# Reading a minibinder interface on a Chryseobacterium DUF1896 protein

A phenylalanine sits at the heart of this site on the DUF1896 domain-containing protein from Chryseobacterium, and two helices of a 69-residue minibinder gather around its ring. Every structure and binding outcome here is a prediction drawn from a modelled interface, not a measurement.

Target sequence: MNKQKPDLSYFALRLKEFLSVSFPEKADDFKFITMRSKLAESAYENAFKEGHSISYCTEVSESILFEELIFSKYDLLFKVICNEFSLVIDDEDIRPLALQMLSECESVFSGYDFNENFEDSSDYDVLYTELTGSIQIWIEDHGLQ

Starting binder: MSEEEKRKLVEEAMEQAEEVFEAFLDEDPEFVEELLKDLFRSYVIKHGIEEKYEELVEMLKELKERLFQ

Predicted starting complex, target first:
């Protein structure tokens, strides 16, 4: 039995698990998951047929599987809420609020370029501060205590 | 979680499954079905409705048969 080649189910489950943690807004988009997983599986298969190492086949397929999933707006919102609002937001409400703030803060996020170096840039601290202010205003407008 | 909320989650999963079949009409339907079963497994665990997995699998089989005879 050949146990070396990952199949489409492997890629789909890996992507779904990753999305569930950091991109929950995409985690139930089965079409996105399936299309991306098919591309990764095809890339792996093509590299394998060309005689490349398992390490190379894995690297190529993972690059495709996780393309453009570089920075998680959800993770940043979750972090801001935990750090700055934990005294007013119950633990069970943090994730729902972070998901809601994705859409409420869309205009704030649109002003930034989310590249590989974003988390190490000064723009990260600026965005963090803007999100804190935006969430505070939203809470005041909606009466959460 | 209420049974109504669980029914909505089941319906949403089946809507997604039908869209996948429609997007992958060129693929072997048994292959697409097996992929969707794996996604259903992950989905029911995430939403705390593991008891609905076998129902989703049966609904998926019926969907496949309807779409592909």
């Amino acid at each position: 039995m050949n146990k070396q080649k990952p199949d489409l189910s492997y890629f789909a489950l890996r992507l779904k698990e990753f999305l569930s943690v950091s991109f929950p807004e995409k985690a139930d988009d089965f079409k996105f998951i399936t299309m991306r997983s098919k591309l990764a599986e095809s890339a792996y298969e093509n590299a394998f047929k060309e005689g490349h190492s398992i390490s190379y086949c894995t690297e190529v397929s993972e690059s495709i599987l996780f393309e453009e999933l570089i920075f998680s707006k959800y993770d940043l919102l979750f972090k801001v809420i935990c750090n700055e609002f934990s005294l007013v937001i119950d633990d069970e409400d943090i994730r729902p609020l972070a998901l809601q703030m994705l859409s409420e803060c869309e205009s704030v996020f649109s002003g930034y370029d989310f590249n590989e170096n974003f988390e190490d840039s000064s723009d990260y601290d600026v965005l963090y501060t803007e999100l804190t202010g935006s969430i505070q205003i939203w809470i005041e407008d909606h009466g959460l205590q | 979680m209420s049974e109504e909320e669980k029914r909505k989650l089941v319906e949403e999963a089946m809507e997604q499954a039908e869209e996948v079949f429609e997007a992958f009409l060129d693929e072997d339907p048994e292959f697409v079905e097996e992929l969707l079963k794996d996604l259903f497994r992950s989905y029911v665990i995430k939403h705390g409705i593991e008891e609905k997995y076998e129902e989703l699998v049966e609904m998926l089989k019926e969907l496949k048969e309807r779409l592909f005879q």

That phenylalanine is target F30. Residues belong to the binder unless marked as the target's. Each variant is built on and compared with the baseline, the best design so far.

## The helices around target F30

How should L39K+K46F rank against the baseline? Prediction: below it. On helix 2, L39 packs against target F30 and K46 forms a salt bridge with target D28. The variant has no reliable pose. Burying a charge beside the ring may be costly, though the two substitutions cannot be judged separately.

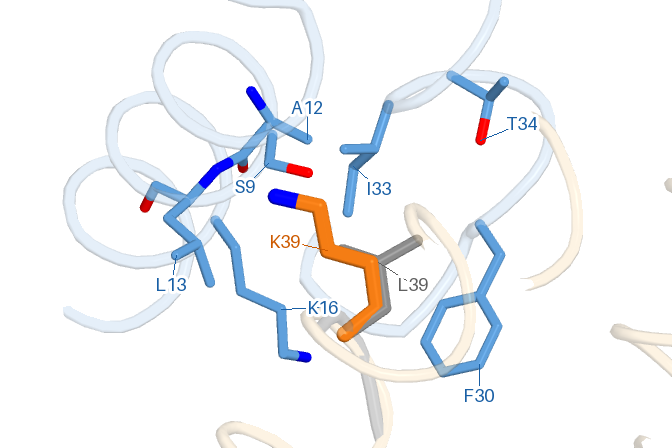
L39K overlaid on the earlier pose near target K16, F30 and I33, with the old side chain gray, the new one orange and target residues blue. These views use one predicted model apiece and draw its polar contacts as dashes; the text counts only contacts that most of the models share.

Could you tell me whether L35F improves affinity? Prediction: no, affinity drops. L35, on helix 2, lies against target L8 and T34. With phenylalanine the binder cannot be placed confidently, which suggests too little room for a ring.

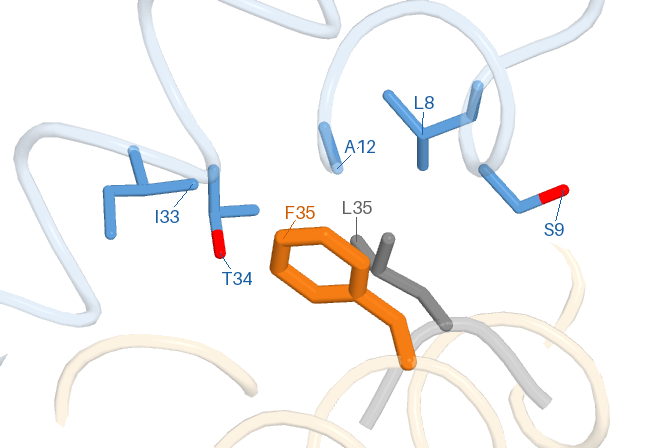
L35F beside target L8, S9 and T34.

Does A17Y+V20Y+S42D weaken the interaction? Prediction: yes, it does. On helix 1, A17 grazes target F30 and V20 meets target F30 and T34, while S42 on helix 2 touches target K16. Two bulky tyrosines may crowd the interface, but the new pose is uncertain.

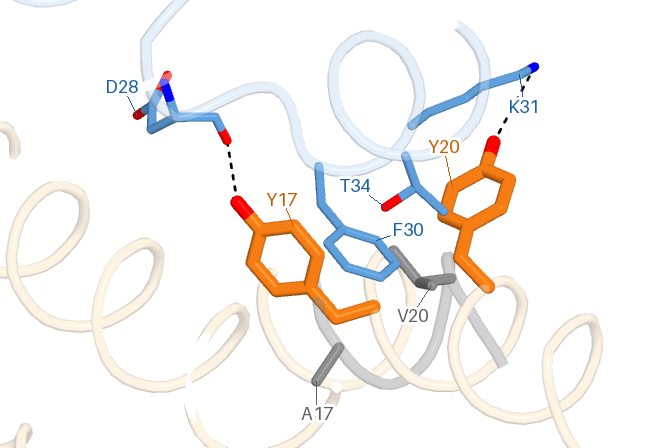
V20Y and A17Y near target F30, K31 and T34.

Where should Y43F rank against the baseline? Prediction: level with it. Either ring on helix 2 rests against target D28 and F30, so the hydroxyl appears dispensable. The baseline keeps its tyrosine.

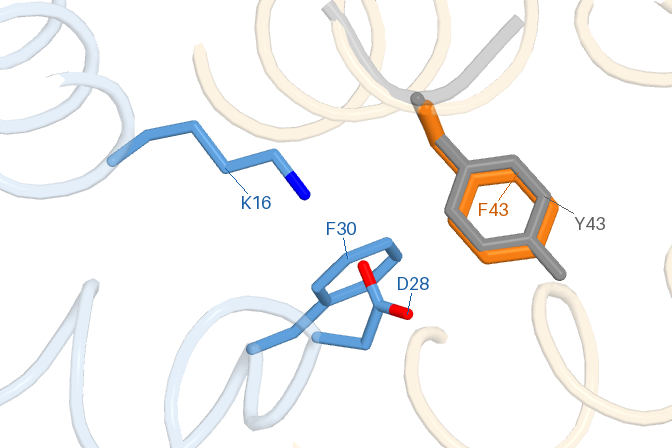
Y43F beside target K16, D28 and F30.

Does Q16V+V20W+F31G improve affinity? Prediction: no, affinity falls. Valine cannot reproduce the hydrogen bond from Q16, on helix 1, to the backbone of target F30. Tryptophan greatly enlarges position 20, and glycine removes the helix 2 ring that touches target L8. No dependable pose emerges, and any of the three could be responsible.

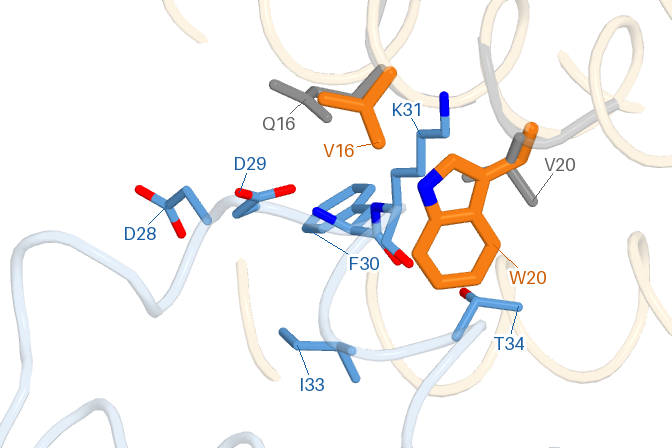
V20W and Q16V overlaid on the earlier pose near target F30, K31 and T34.

Does D38V+L39N+Y43K weaken the interaction? Prediction: yes, it weakens. D38 only brushes target S9, whereas L39 and Y43 both cover target F30. Polar replacements plausibly spoil that hydrophobic cover, although the variant's contacts are unresolved.

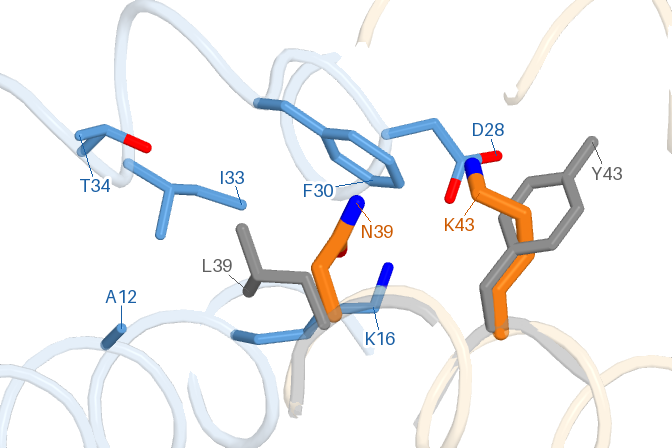
L39N and Y43K overlaid on the earlier pose near target K16, D28 and F30.

## The loop and its flanking helices

How should F24L+L35V+Q69G rank? Prediction: above the baseline, which it replaces. In the loop, F24 touches target T34, M35 and K38, while leucine keeps only target M35. Valine at 35 retains target L8 and trades target T34 for S9. Position 69 has no lasting contact either way. Smaller side chains may let the binder settle more comfortably, but no single substitution can take the credit.

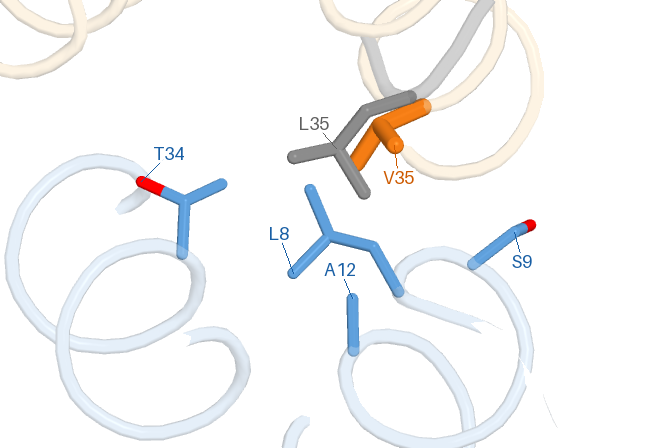
L35V beside target L8, S9 and T34.

Can you say whether A13L improves affinity? Prediction: no, affinity is steady. Leucine turns a glancing contact between helix 1 and target F30 into closer packing, yet brings no evident benefit and is not kept.

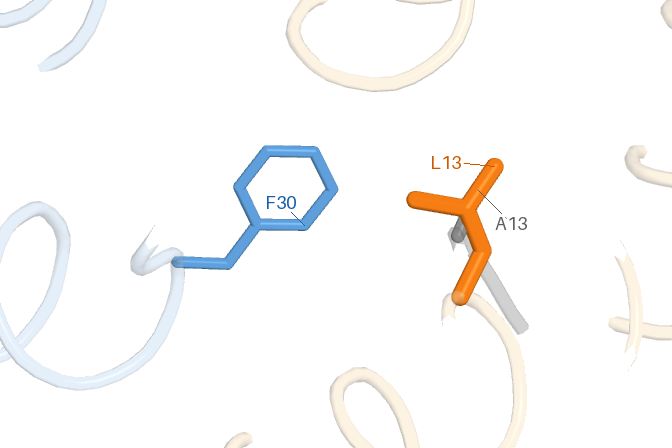
A13L beside target F30.

Does F31R weaken the interaction? Prediction: no, it tightens greatly, and this variant becomes the baseline. In the preceding design, F31 no longer holds a steady target contact. Arginine forms a salt bridge with target E41, and V20 gains packing against target K31. The likely advantage is that an idle hydrophobic ring gives way to a long, positive side chain that reaches a carboxylate.

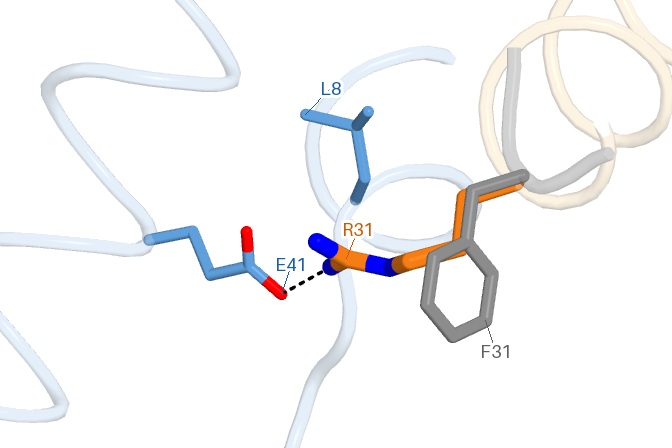
F31R with target L8 and E41.

Where does L24Y+S42Q rank? Prediction: far below the baseline. L24 now touches target M35 and K38. Tyrosine keeps both, adds target T34 and hydrogen-bonds to the backbone of target M35. Glutamine at 42 still meets target K16, and L36 gains contact with target F30. These contacts do not explain the loss.

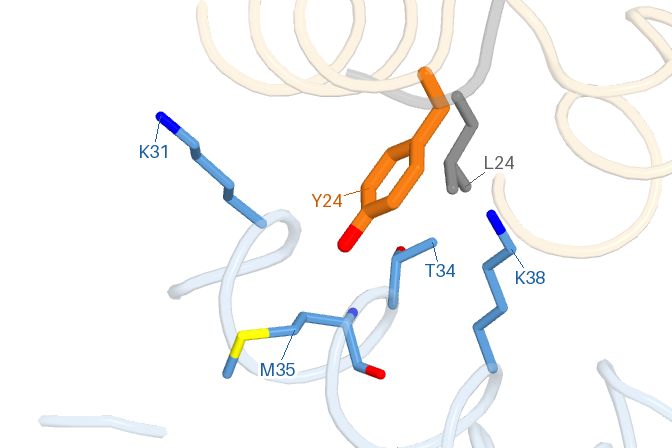
L24Y near target T34, M35 and K38.

## The hydrophobic centre

Would V35M+L36M+L39A improve affinity? Prediction: no, affinity drops sharply. V35 meets target L8 and S9, L36 skims target F30, and L39 nestles among target K16, F30 and I33. The variant lacks a trustworthy pose. Alanine may leave a cavity at 39, and methionine may crowd position 35.

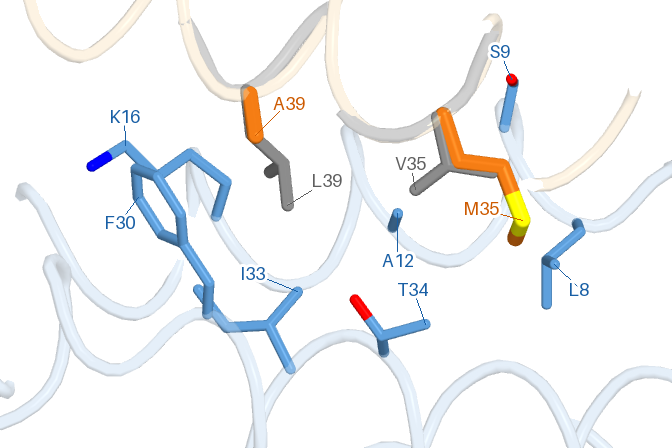
L39A and V35M overlaid on the earlier pose near target L8, F30 and I33.

Does F40L+Y43F weaken the interaction? Prediction: no, it is essentially unaffected, and the baseline stands. Both positions still touch target F30, suggesting some freedom in which hydrophobic side chains they carry. Elsewhere, K46 gains packing against target D28, while D38 loses a hydrogen bond to target S9.

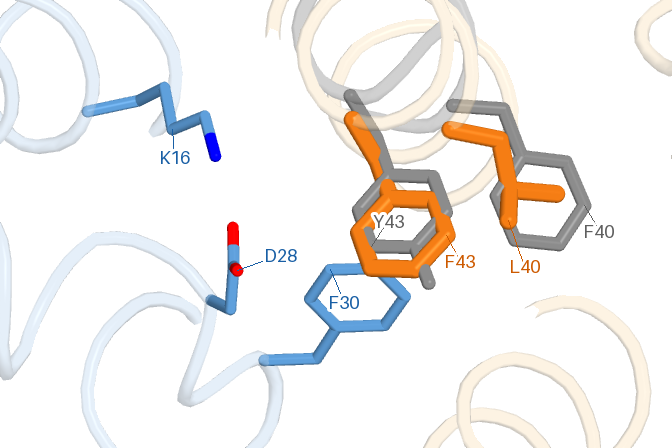
Y43F and F40L near target D28 and F30.

How should V20Y+E34H rank? Prediction: far below the baseline. V20 fits against target F30, K31 and T34, whereas E34 on helix 2 scarcely reaches target S9. The variant cannot be docked with confidence, and the more closely packed position is the likelier cause.

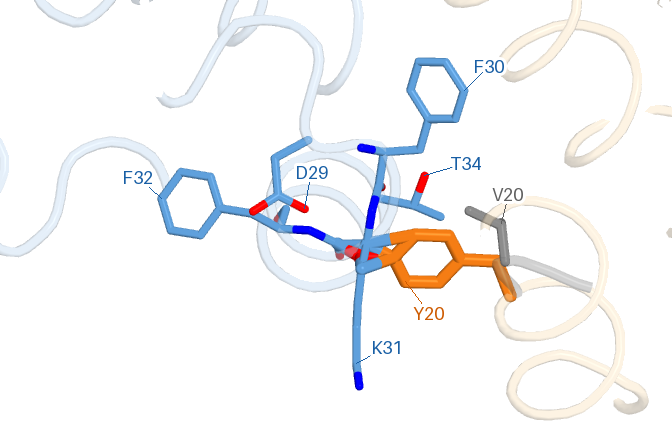
V20Y near target F30, K31 and T34.

Does V20Y alone improve affinity? Prediction: no, affinity falls steeply. Again no reliable pose forms, so tyrosine is enough to do the damage without E34H. Every variant with a large ring at 20 fares worse, which points to a snug space beside target F30, K31 and T34.

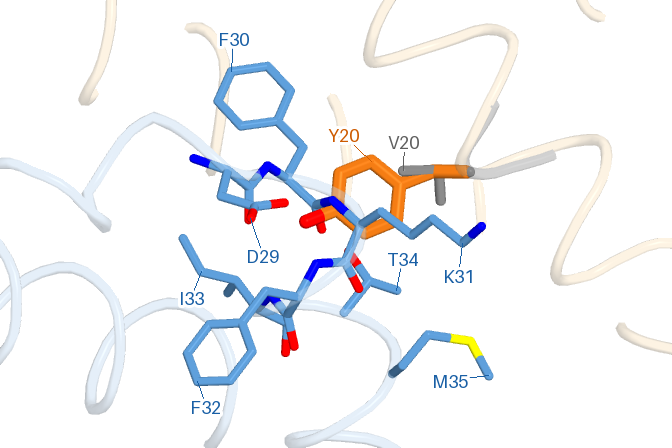
V20Y overlaid on the earlier pose near target F30, K31 and T34.

Does E27D+L39E weaken the interaction? Prediction: yes, severely. Aspartate shortens the loop side chain that forms a salt bridge with target K38, and glutamate puts a charge where leucine meets target F30 and I33. The pose is unresolved. Every variant replacing L39 loses, consistent with a need for hydrophobic bulk there, though none changes it alone.

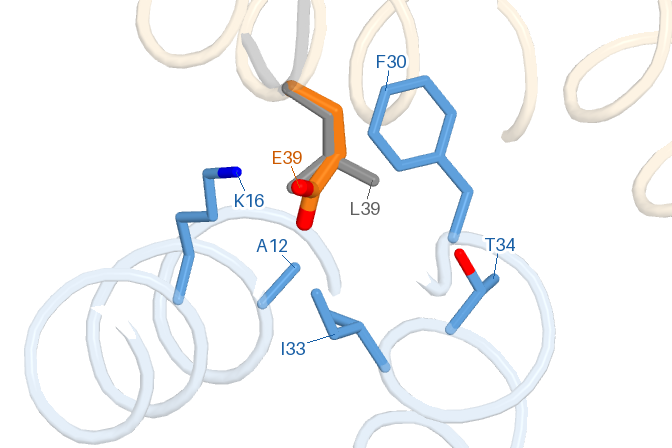
L39E overlaid on the earlier pose near target K16, F30 and I33.

## The polar rim and helix 3

Where should E51D rank? Prediction: level with the baseline, which stays. Neither acid on helix 3 holds a target contact, so shortening it probably matters little, even though K46 gains packing against target D28.

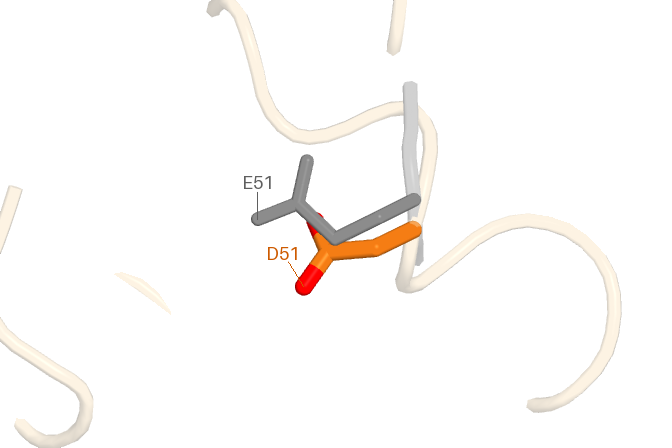
E51D, with no target residue close enough to be drawn.

Could you tell me whether Q16W+E27A improves affinity? Prediction: no, affinity drops a great deal. Q16 here hydrogen-bonds to the backbone of target D28 and F30, and E27 pairs with target K38. Replacing both leaves no convincing pose. Either lost polar anchor, or tryptophan's bulk, could account for it.

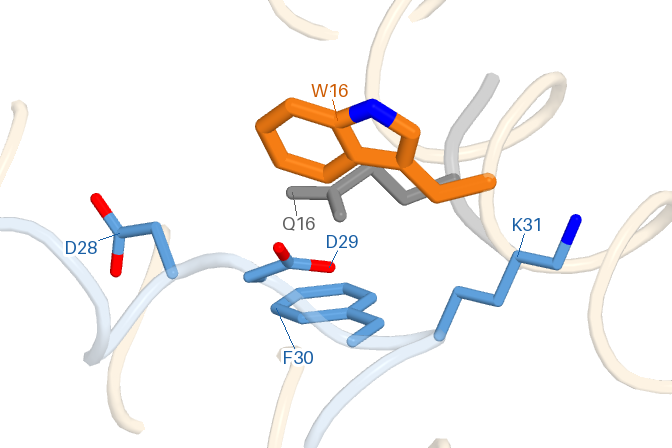
Q16W near target D28, D29 and F30.

Does D26H weaken the interaction? Prediction: no, it is essentially unchanged, and D26 stays. Histidine gives up this loop position's salt bridge with target K38, and R31 now lies near that like charge. The bridge seems expendable, perhaps because E27 also pairs with the same lysine.

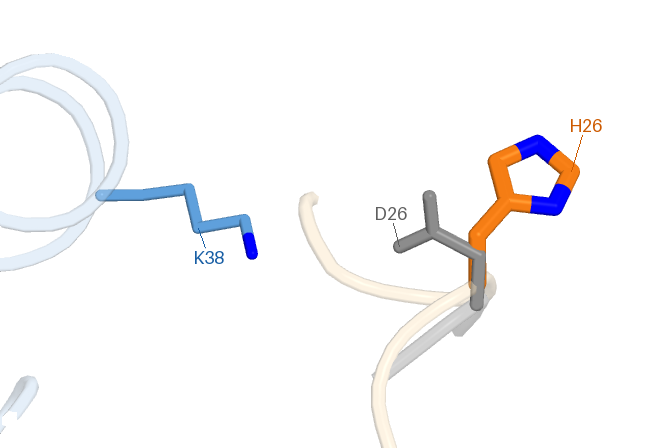
D26H near target K38.

How should K46S+Y53F rank? Prediction: above the baseline, and both substitutions are kept. Serine drops the salt bridge from K46 to target D28, while position 53 on helix 3 has no steady target contact before or after. The contacts do not explain the gain, and neither substitution is tested alone.

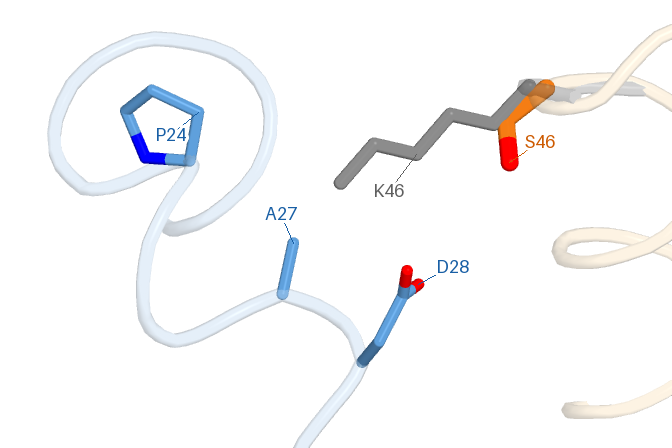
K46S near target P24, A27 and D28.

## The whole interface

The best design carries F24L+F31R+L35V+K46S+Y53F+Q69G. It is predicted to bind far better than the start, with a confidently modelled interface.

Final binder: MSEEEKRKLVEEAMEQAEEVFEALLDEDPERVEEVLKDLFRSYVISHGIEEKFEELVEMLKELKERLFG

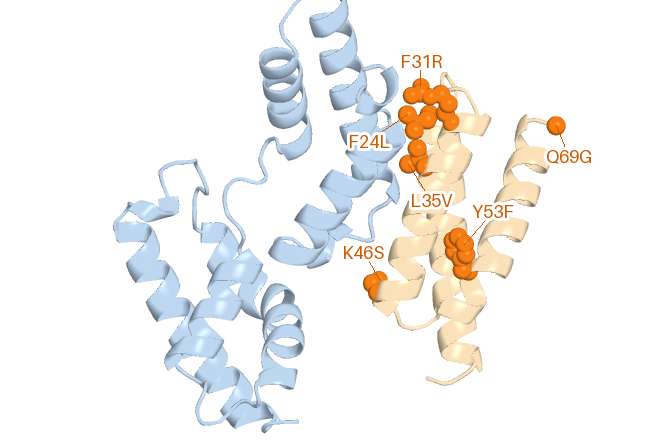
The final complex, with the target pale blue, the binder pale orange and side chains that differ from the start as orange spheres.

The predictions favor a close hydrophobic collar around target F30: compact V20, L39 reaching across to target A12, K16 and I33, and hydrophobic side chains at 40 and 43, where leucine and phenylalanine, respectively, also serve. Leucine at 24 and valine at 35 are favored as part of a combined change.

Around that centre, the clearest predicted gain comes from arginine at 31, facing target E41. The best model also has Q16 bonded to the backbone of target F30, E27 paired with target K38, and hydrogen bonds from D38 to target S9 and H47 to target D28, though none of these is tested alone. Salt bridges from 26 and 46 appear optional.

The predictions argue against aromatic rings at 20 or 35 and, on the evidence of combined substitutions, against small, polar or charged residues at 39 or replacing Q16. Added contacts alone are a poor guide at this site, where size and chemical fit seem to matter more.